The target is a WG repeat-containing protein from the bacterial class Erysipelotrichia, and the sequence shown may be one domain of it. The site considered here is a strand-rich surface with its neighbouring loops, and the binder is an antibody Fv made of a heavy (H:) and a light (L:) variable domain.

Target sequence: MQIVECFGKNVFVGKQMVGYIDREGIFINRKKFADITPEGVISRDNIEVGYVDEDGYIIVRDIEVGYIDTDNNFVFYPGNDF

Starting antibody, heavy then light domain: VH: DVQLQESGPSLVKPSQTLSLTCSVTGDSVTSGSWSWIRKFPGNRLEYMGYVLPNGYTIYNPSLKSRISITRDTSKNQYYLDLNSVTTEDTATYYCANRRSEYWGQGTLVTVSA VL: DIVLTQSPATLSVTPGNSVSLSCRASQSVTNRLHWYQQKSHESPRLLIKYADTRESGIPSRFRGRGRGTRFRLSINSVETEDFGMYFCQQRRGPLHTFGGGTKLEIK

This is the structural model for those sequences.
Amino acid sequence: MQIVECFGKNVFVGKQMVGYIDREGIFINRKKFADITPEGVISRDNIEVGYVDEDGYIIVRDIEVGYIDTDNNFVFYPGNDF
Amino acid sequence: DVQLQESGPSLVKPSQTLSLTCSVTGDSVTSGSWSWIRKFPGNRLEYMGYVLPNGYTIYNPSLKSRISITRDTSKNQYYLDLNSVTTEDTATYYCANRRSEYWGQGTLVTVSA
Amino acid sequence: DIVLTQSPATLSVTPGNSVSLSCRASQSVTNRLHWYQQKSHESPRLLIKYADTRESGIPSRFRGRGRGTRFRLSINSVETEDFGMYFCQQRRGPLHTFGGGTKLEIK
């Protein structure tokens, strides 16, 4: 069973901090990007759009868009549109 | 299933660029994530980096700006370029998928004047 | 970086005896710790993934255990084909690292 302990952690694009994650969702540039469950299910408007895989990579619409670092922050690769 | 095969020179002079090719069969180079790993004399393994399906690369910081991993989709190949080599870059070089499940046979590259 | 420390560096064993190899991580890798075998003149072969799951085709005498920072690979009743190098690898986050290896050799 996977538990993603990301609440209270930050969101990066590359090295730049751009947002945060709390129980209300994943926020980028002061706008809600998505919801996330402790199991790593990522949704928009109650539709699953992605997940955190068993290796800690972030998959959105079948594209690997980032990873969870060793501090449990979300790190998105540059150049992806969400 | 997936097969990987390294090719390239076995001898490179110091300060030159080490360039290797990995030929991929049984999967698309653009749908997977592909890596380079090297084994130094003395049996130390180093994960050098990988390229993602969208072309983004992740490199070991110890290699900094010396490393480049690129792909050619028409040939279903991916490449390693390692600039400004020294004798400390002498190693057996492997291509592998990102999860290190499939490995090529390895190719010994010696850096010597 | 997450540093993996394998011990012992060399382990001499008579075939038929059992051994246990250690891998210690400098910080938690959860269960994202994998074991590889490399025999002379061969490429590394994945033995155990996610700490305790044998790869297809790996004999049941190989067993992995551990979570967090402490991991072990056990080989029950070592066979002559088991001699070679054993590496642990962690894949937590983007920077994957290997341990320094344990050489399993005939006594």

Residues are numbered sequentially along each chain; those prefixed H: or L: belong to the antibody, and those without a prefix belong to the target. The structures are models, and each effect on binding was likewise computed, by comparing the interfaces a structure prediction gave; nothing was measured.

The site has two characters. One part is acidic, with Asp53, Glu54, Asp55 and Glu64; the other is aromatic, with Tyr57, Tyr67 and Tyr77. In the starting model, H:Arg98 paired with Glu64 and H:Arg99 with Asp53 and Asp55, while L:Arg32 and L:Tyr50 met Glu54 and Asp55. H:Leu52, H:Tyr56 and H:Ile58 lay against Tyr77, and L:Pro94 against Tyr67. This antibody was the first reference. Each design below was compared with the reference of its moment, and replaced it only if predicted to be better.

The first design carried two light-chain substitutions, L:p.Arg32Tyr in CDR-L1 and L:p.Tyr50Glu in CDR-L2. Upon this pair of changes, the complex with the target was predicted to form less readily, so the reference stayed. L:Arg32 had hydrogen-bonded to the backbone of Glu54 and packed against Asp55; L:Tyr50 had hydrogen-bonded to and packed against both acids. Neither new side chain was placed reliably. A glutamate facing acidic residues probably invites repulsion, but the two effects cannot be separated.

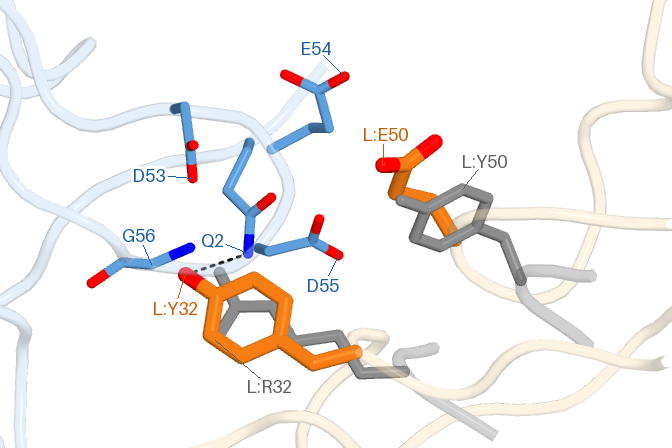
L:p.Arg32Tyr and L:p.Tyr50Glu near Gln2, Asp53, Glu54, Asp55 and Gly56, with the old side chains gray, the new ones orange and the target's residues blue. These views use one predicted model apiece and draw its polar contacts as dashes; a bond that most other predictions lack is treated as absent in the text.

The next design changed CDR-H2 with H:p.Asn54Gln. Bottom line on H:p.Asn54Gln: improved binding, as predicted, and it became the reference. The asparagine had hydrogen-bonded to Asn80; the glutamine side chain instead reached the backbone of Glu64, and H:Leu52 now packed on Glu64 too. Glutamine keeps the amide group on a longer chain, which may be what opened the new contact.

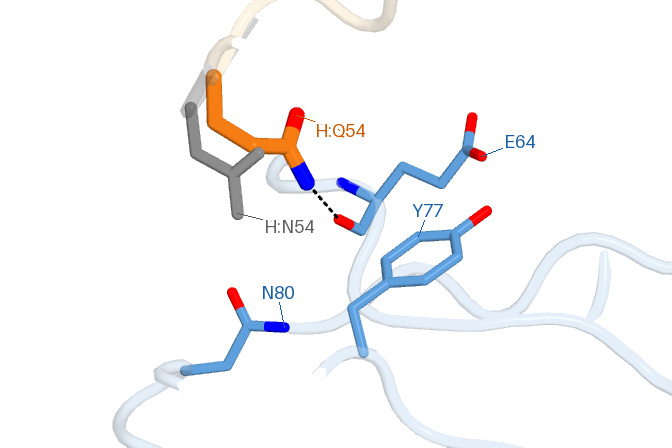
H:p.Asn54Gln near Glu64, Tyr77 and Asn80.

In CDR-H3, the substitution was H:p.Ser100Ala. H:p.Ser100Ala — predicted call: no difference, and the reference was kept. Neither serine nor alanine made a steady contact with the target, so losing a small hydroxyl here plausibly cost nothing.

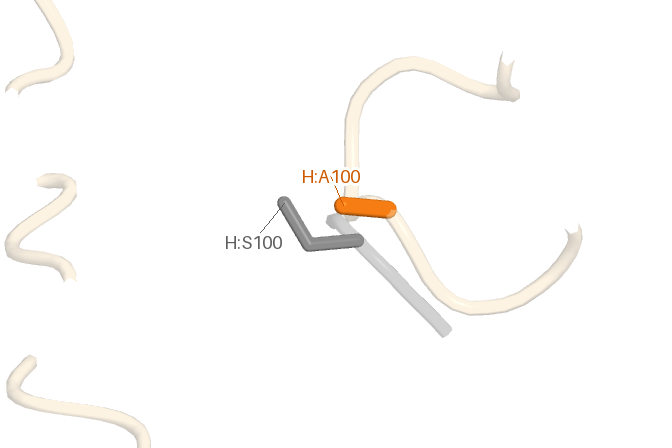
H:p.Ser100Ala, with no target residue close enough to be drawn.

CDR-L3 came next, with L:p.Pro94Leu. Upon L:p.Pro94Leu, the complex was predicted to form far less readily, and the reference stood. The proline had packed against Tyr67, whereas the leucine had no dependable position in the model. Both side chains are nonpolar, so greasiness alone does not account for the loss; proline's rigidity may matter.

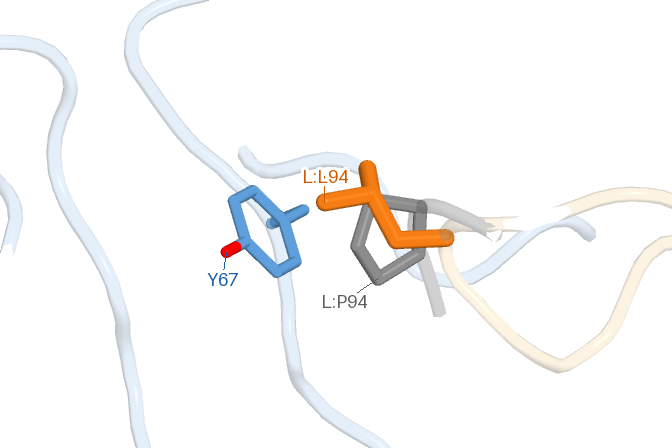
L:p.Pro94Leu near Tyr67.

The following design returned to CDR-L2 with L:p.Tyr50Val. Bottom line on L:p.Tyr50Val: much poorer predicted binding, so it was not carried forward. The tyrosine had packed on Glu54 and Asp55 and hydrogen-bonded to both. Valine's placement was uncertain, and it is probably too small to replace that broad contact.

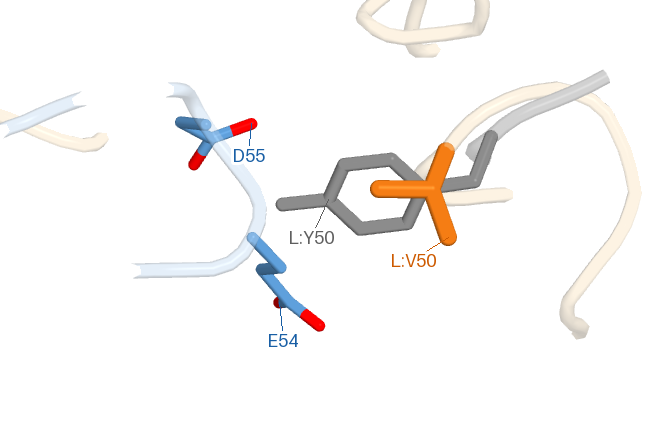
L:p.Tyr50Val near Glu54 and Asp55.

Two CDR-H2 substitutions were then made together, H:p.Leu52Val and H:p.Ile58Phe. The pair — predicted call: better, and it became the reference. H:Leu52 had packed on Glu64 and Tyr77, and valine kept only Tyr77. H:Ile58 had made marginal contact with Tyr77, and phenylalanine made no steady contact at all. Elsewhere, H:Arg99 lost its salt bridge with Asp53, and L:Tyr50 its hydrogen bond to Glu54. The listed contacts do not explain the gain, and neither substitution can be credited alone.

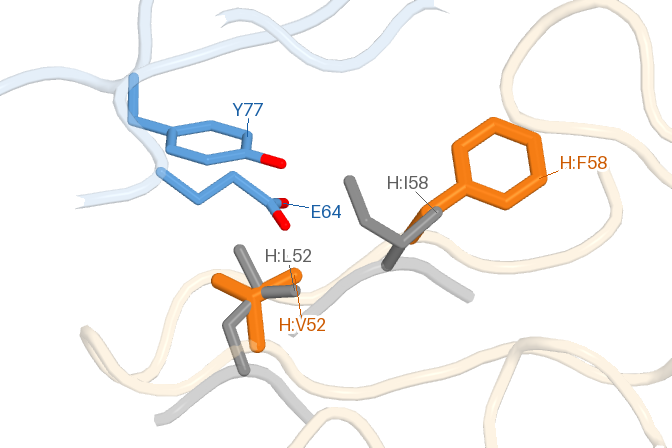
H:p.Leu52Val and H:p.Ile58Phe near Glu64 and Tyr77.

At the same CDR-L2 position as before, the next design carried L:p.Tyr50His. Upon L:p.Tyr50His, the complex was predicted to form far less readily, leaving the reference unchanged. The tyrosine packed on Glu54 and Asp55 and hydrogen-bonded to Asp55. Histidine hydrogen-bonded to both acids but packed only on Glu54. Less packing on Asp55 might contribute, yet these contacts do not account for so large a drop.

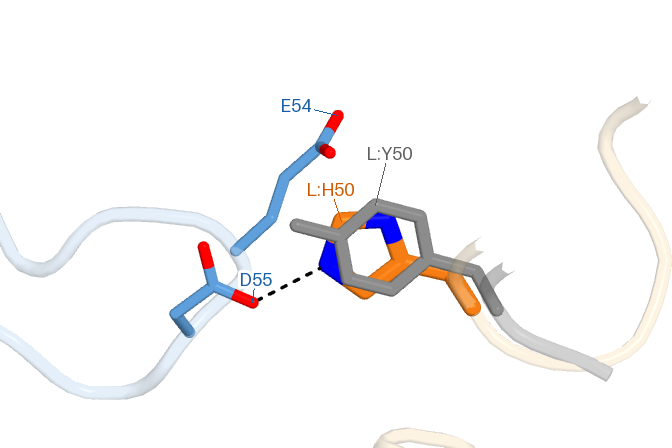
L:p.Tyr50His near Glu54 and Asp55.

L:p.Tyr50Phe tested the same site with the ring retained and the hydroxyl removed. Bottom line on L:p.Tyr50Phe: binding predicted to be unaffected, and the reference remained. Phenylalanine still packed on Glu54 and Asp55, while the hydrogen bond to Asp55 disappeared. That bond therefore seems dispensable when the aromatic packing is kept.

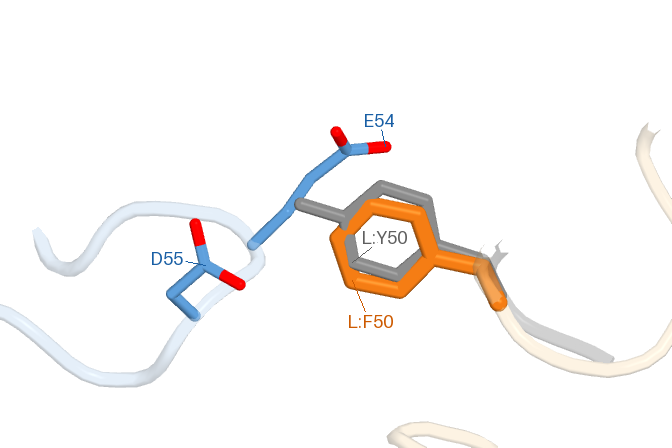
L:p.Tyr50Phe near Glu54 and Asp55.

Attention moved to CDR-H3 with H:p.Arg98Val. H:p.Arg98Val — predicted call: far worse, so the reference held. The arginine had packed on and hydrogen-bonded to Tyr57 while forming a salt bridge with Glu64. Valine could not be placed with confidence and, being uncharged, cannot replace the salt bridge, a likely part of the loss.

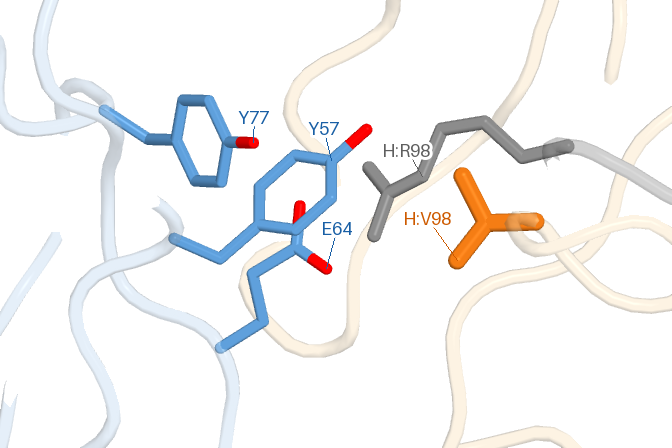
H:p.Arg98Val near Tyr57, Glu64 and Tyr77.

L:p.Pro94Phe revisited CDR-L3. Upon L:p.Pro94Phe, the complex was predicted to form less readily, and the reference was retained. Phenylalanine still packed on Tyr67. H:Phe58 also gained packing on Tyr67 and Tyr77, and H:Arg99 regained its salt bridge with Asp53. More contacts did not mean a better prediction; the bulkier, more flexible side chain may suit this spot less than compact proline.

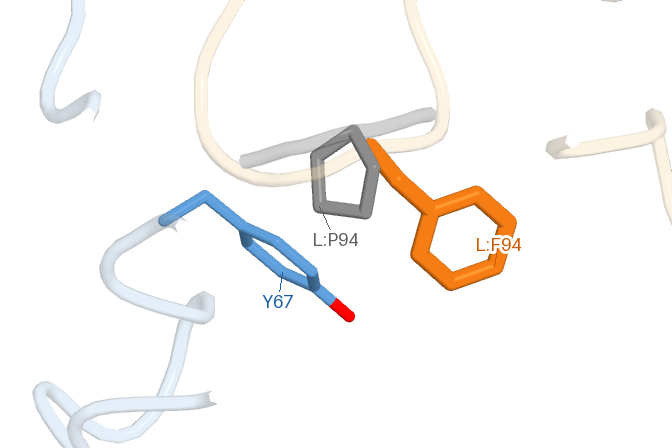
L:p.Pro94Phe near Tyr67.

The next design joined H:p.Arg98Asn in CDR-H3 with L:p.Pro94Ala in CDR-L3. Bottom line on this pair: much poorer predicted binding, and no change of reference. The arginine's contacts with Tyr57 and Glu64 and the proline's packing on Tyr67 were all at stake, and neither replacement was positioned reliably. Asparagine carries no charge to pair with Glu64, which probably hurt, but the share due to each substitution is unknown.

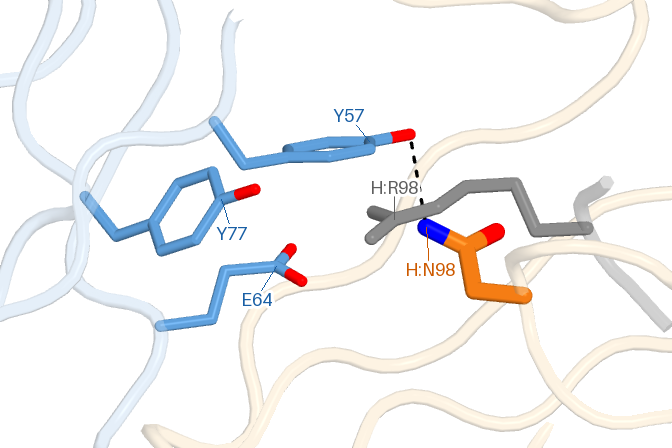
H:p.Arg98Asn near Tyr57, Glu64 and Tyr77.

In CDR-H2, the substitution was H:p.Val52Lys. H:p.Val52Lys — predicted call: far worse, so valine stayed in the reference. Valine had packed on Tyr77; the lysine's position was unresolved. Putting a charged side chain where a nonpolar one met an aromatic ring is a plausible reason, and having acidic Glu64 nearby did not rescue it.

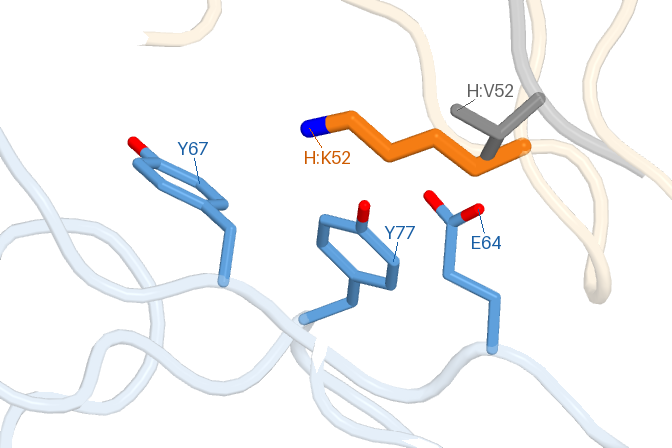
H:p.Val52Lys near Glu64, Tyr67 and Tyr77.

L:p.Gly93Pro then altered CDR-L3, beside L:Pro94. Upon L:p.Gly93Pro, the complex was predicted to form far more readily, and this design became the reference. Glycine had only grazed Tyr57, Ile68 and Thr70, whereas proline packed on Asp55, Gly56, Tyr57 and Tyr67. H:Tyr50 gained a hydrogen bond to Tyr57, and H:Phe58 now packed on Tyr67 and Tyr77; L:Arg92 lost a hydrogen bond to the backbone of Thr70. The nonpolar surface that proline adds, where glycine has no side chain, probably helped.

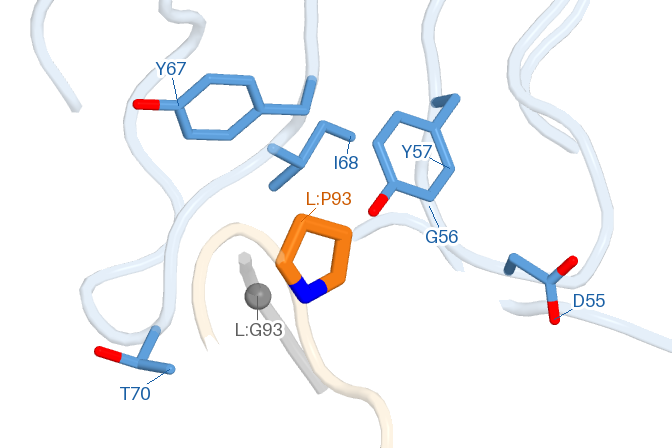
L:p.Gly93Pro near Asp55, Gly56, Tyr57, Tyr67, Ile68 and Thr70.

The next design combined H:p.Tyr50Trp in CDR-H2 with L:p.Arg32Thr in CDR-L1. Bottom line on the pair: binding predicted to be about the same, with the reference kept. Tryptophan exchanged the tyrosine's hydrogen bond to Tyr57 for packing on Tyr57, Tyr67 and Tyr77. L:Arg32 had hydrogen-bonded to Gln2 and to the backbone of Glu54 and Asp55, and packed on Asp55; threonine only grazed Glu54. H:Gln54 gained packing on Ile63 and L:Ile2 on Thr70, while H:Phe58 lost its packing on Tyr67 and Tyr77. Gains and losses may have balanced, but the pair hides each one's effect.

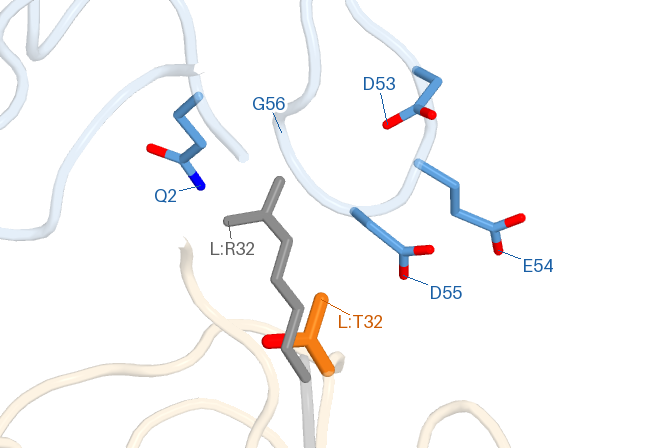
L:p.Arg32Thr near Gln2, Asp53, Glu54, Asp55 and Gly56.

H:p.Tyr50Asp was next, on its own. H:p.Tyr50Asp — predicted call: no difference, and tyrosine remained in the reference. Aspartate made no steady contact with the target. H:Phe58 again lost its packing on Tyr67 and Tyr77, and L:His96 its hydrogen bond to Tyr57, while H:Gln54 packed on Ile63. On contacts alone a decline would seem likely, so the result is unexplained.

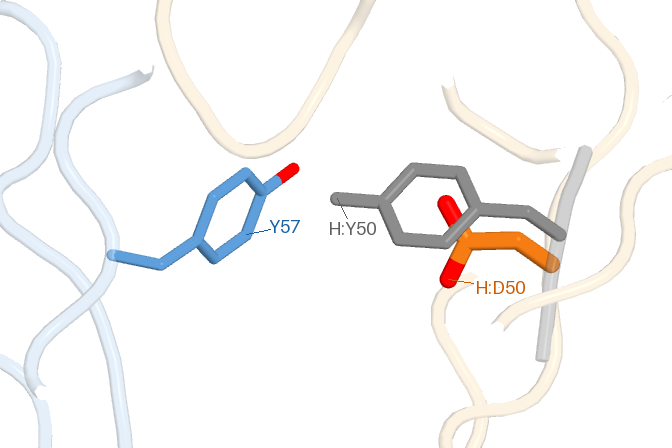
H:p.Tyr50Asp near Tyr57.

Another pair followed, H:p.Tyr56Trp in CDR-H2 and L:p.Pro93Arg in CDR-L3. Upon these two changes, the complex was predicted to form far less readily, and the reference stood. H:Tyr56 had packed on Tyr77 and Pro78 and hydrogen-bonded to the backbone of Pro78; L:Pro93 had packed on Asp55, Gly56, Tyr57 and Tyr67. Neither replacement was modelled confidently. Swapping compact, nonpolar proline for a long, charged arginine may have contributed, but the tryptophan could equally be responsible.

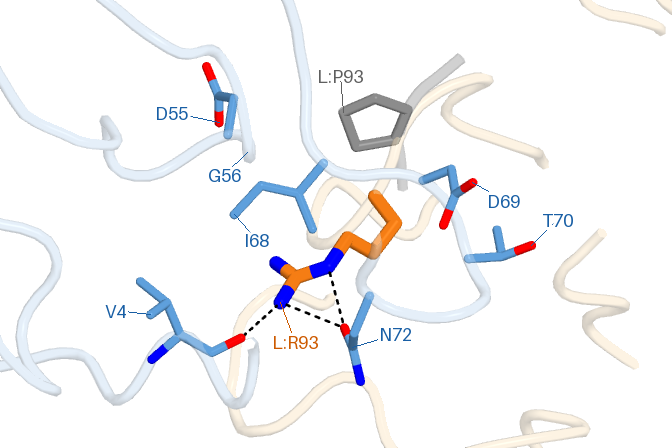
L:p.Pro93Arg near Val4, Asp55, Gly56, Ile68, Asp69, Thr70 and Asn72.

H:p.Arg98Lys and L:p.Pro93Ser were then tried together. Bottom line on the pair: much poorer predicted binding, and the reference was unchanged. The arginine had packed on Tyr57 and paired with Glu64, and the proline had its four packing partners. Neither new side chain settled in a trustworthy position. Lysine keeps the positive charge, so charge at H:98 was not enough to save this combination; serine's smaller, polar side chain may also have cost packing.

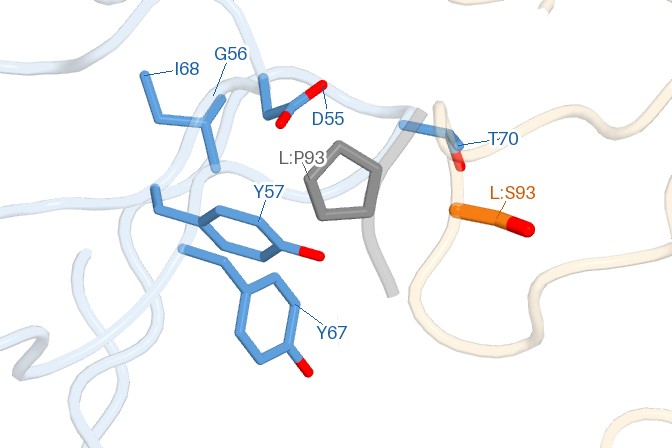
L:p.Pro93Ser near Asp55, Gly56, Tyr57, Tyr67, Ile68 and Thr70.

The next design placed L:p.Tyr50Arg in CDR-L2. L:p.Tyr50Arg — predicted call: no difference, so the reference was again kept. The tyrosine's packing on both acids and its hydrogen bond to Asp55 gave way to packing on Glu54 and a salt bridge with it. Opposite charges attract, which may have made up for the lost contacts with Asp55.

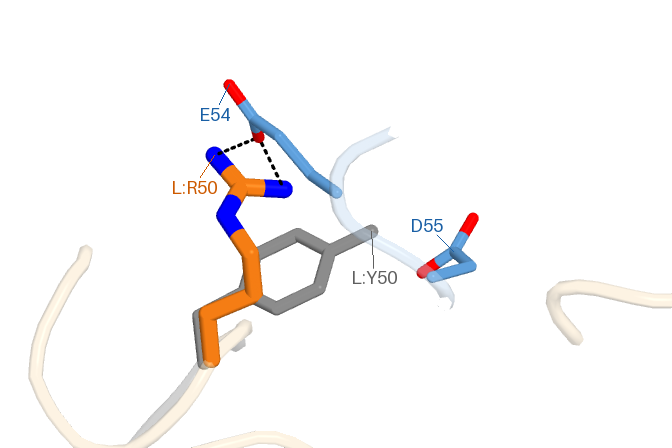
L:p.Tyr50Arg near Glu54 and Asp55.

That was the last design, and the best overall was the one that introduced L:p.Gly93Pro. It also carried H:p.Asn54Gln, H:p.Leu52Val and H:p.Ile58Phe, and was predicted to bind far better than the starting antibody.

Best design, heavy then light domain: VH: DVQLQESGPSLVKPSQTLSLTCSVTGDSVTSGSWSWIRKFPGNRLEYMGYVVPQGYTFYNPSLKSRISITRDTSKNQYYLDLNSVTTEDTATYYCANRRSEYWGQGTLVTVSA VL: DIVLTQSPATLSVTPGNSVSLSCRASQSVTNRLHWYQQKSHESPRLLIKYADTRESGIPSRFRGRGRGTRFRLSINSVETEDFGMYFCQQRRPPLHTFGGGTKLEIK

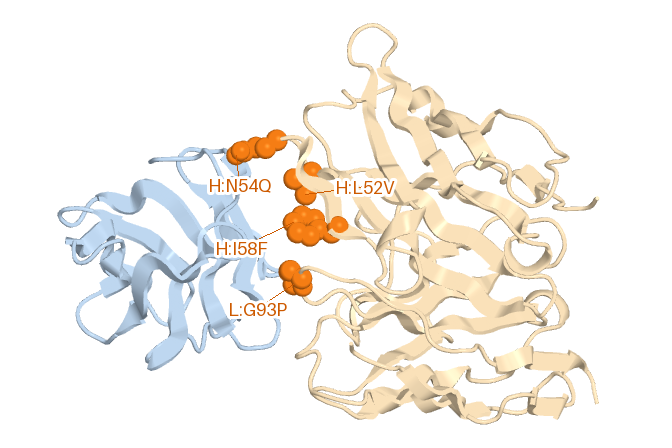
The whole best complex, with the target pale blue, the binder pale orange and the side chains that differ from the start as orange spheres.

What, then, does this target want from a binder? On its acidic side, the predictions favor arginine at H:98, which meets both Tyr57 and Glu64; valine was far worse there, and asparagine and lysine fared badly in pairs. At L:50, facing Glu54 and Asp55, they favor a ring that packs, as in tyrosine or phenylalanine, or a positively charged arginine. Valine and histidine are best avoided, as perhaps is glutamate, which was tested only in a pair.

On the aromatic side, proline is favored at L:93 and L:94, against Tyr57 and Tyr67. Leucine and phenylalanine were both worse at L:94; the alternatives to proline at L:93, arginine and serine, failed only in company. Near Tyr77, H:52 suits a small nonpolar side chain and not lysine. Phenylalanine at H:58 arrived with valine at H:52, so its own worth is unproven, as is the cost of replacing H:Tyr56. Glutamine is favored over asparagine at H:54.

Other positions look forgiving: H:100 accepted alanine, and H:50 accepted aspartate. L:Arg32 makes many contacts, yet threonine there was tolerated alongside tryptophan at H:50. A contact count is thus a poor guide by itself, and all of these preferences remain predictions until binding is measured.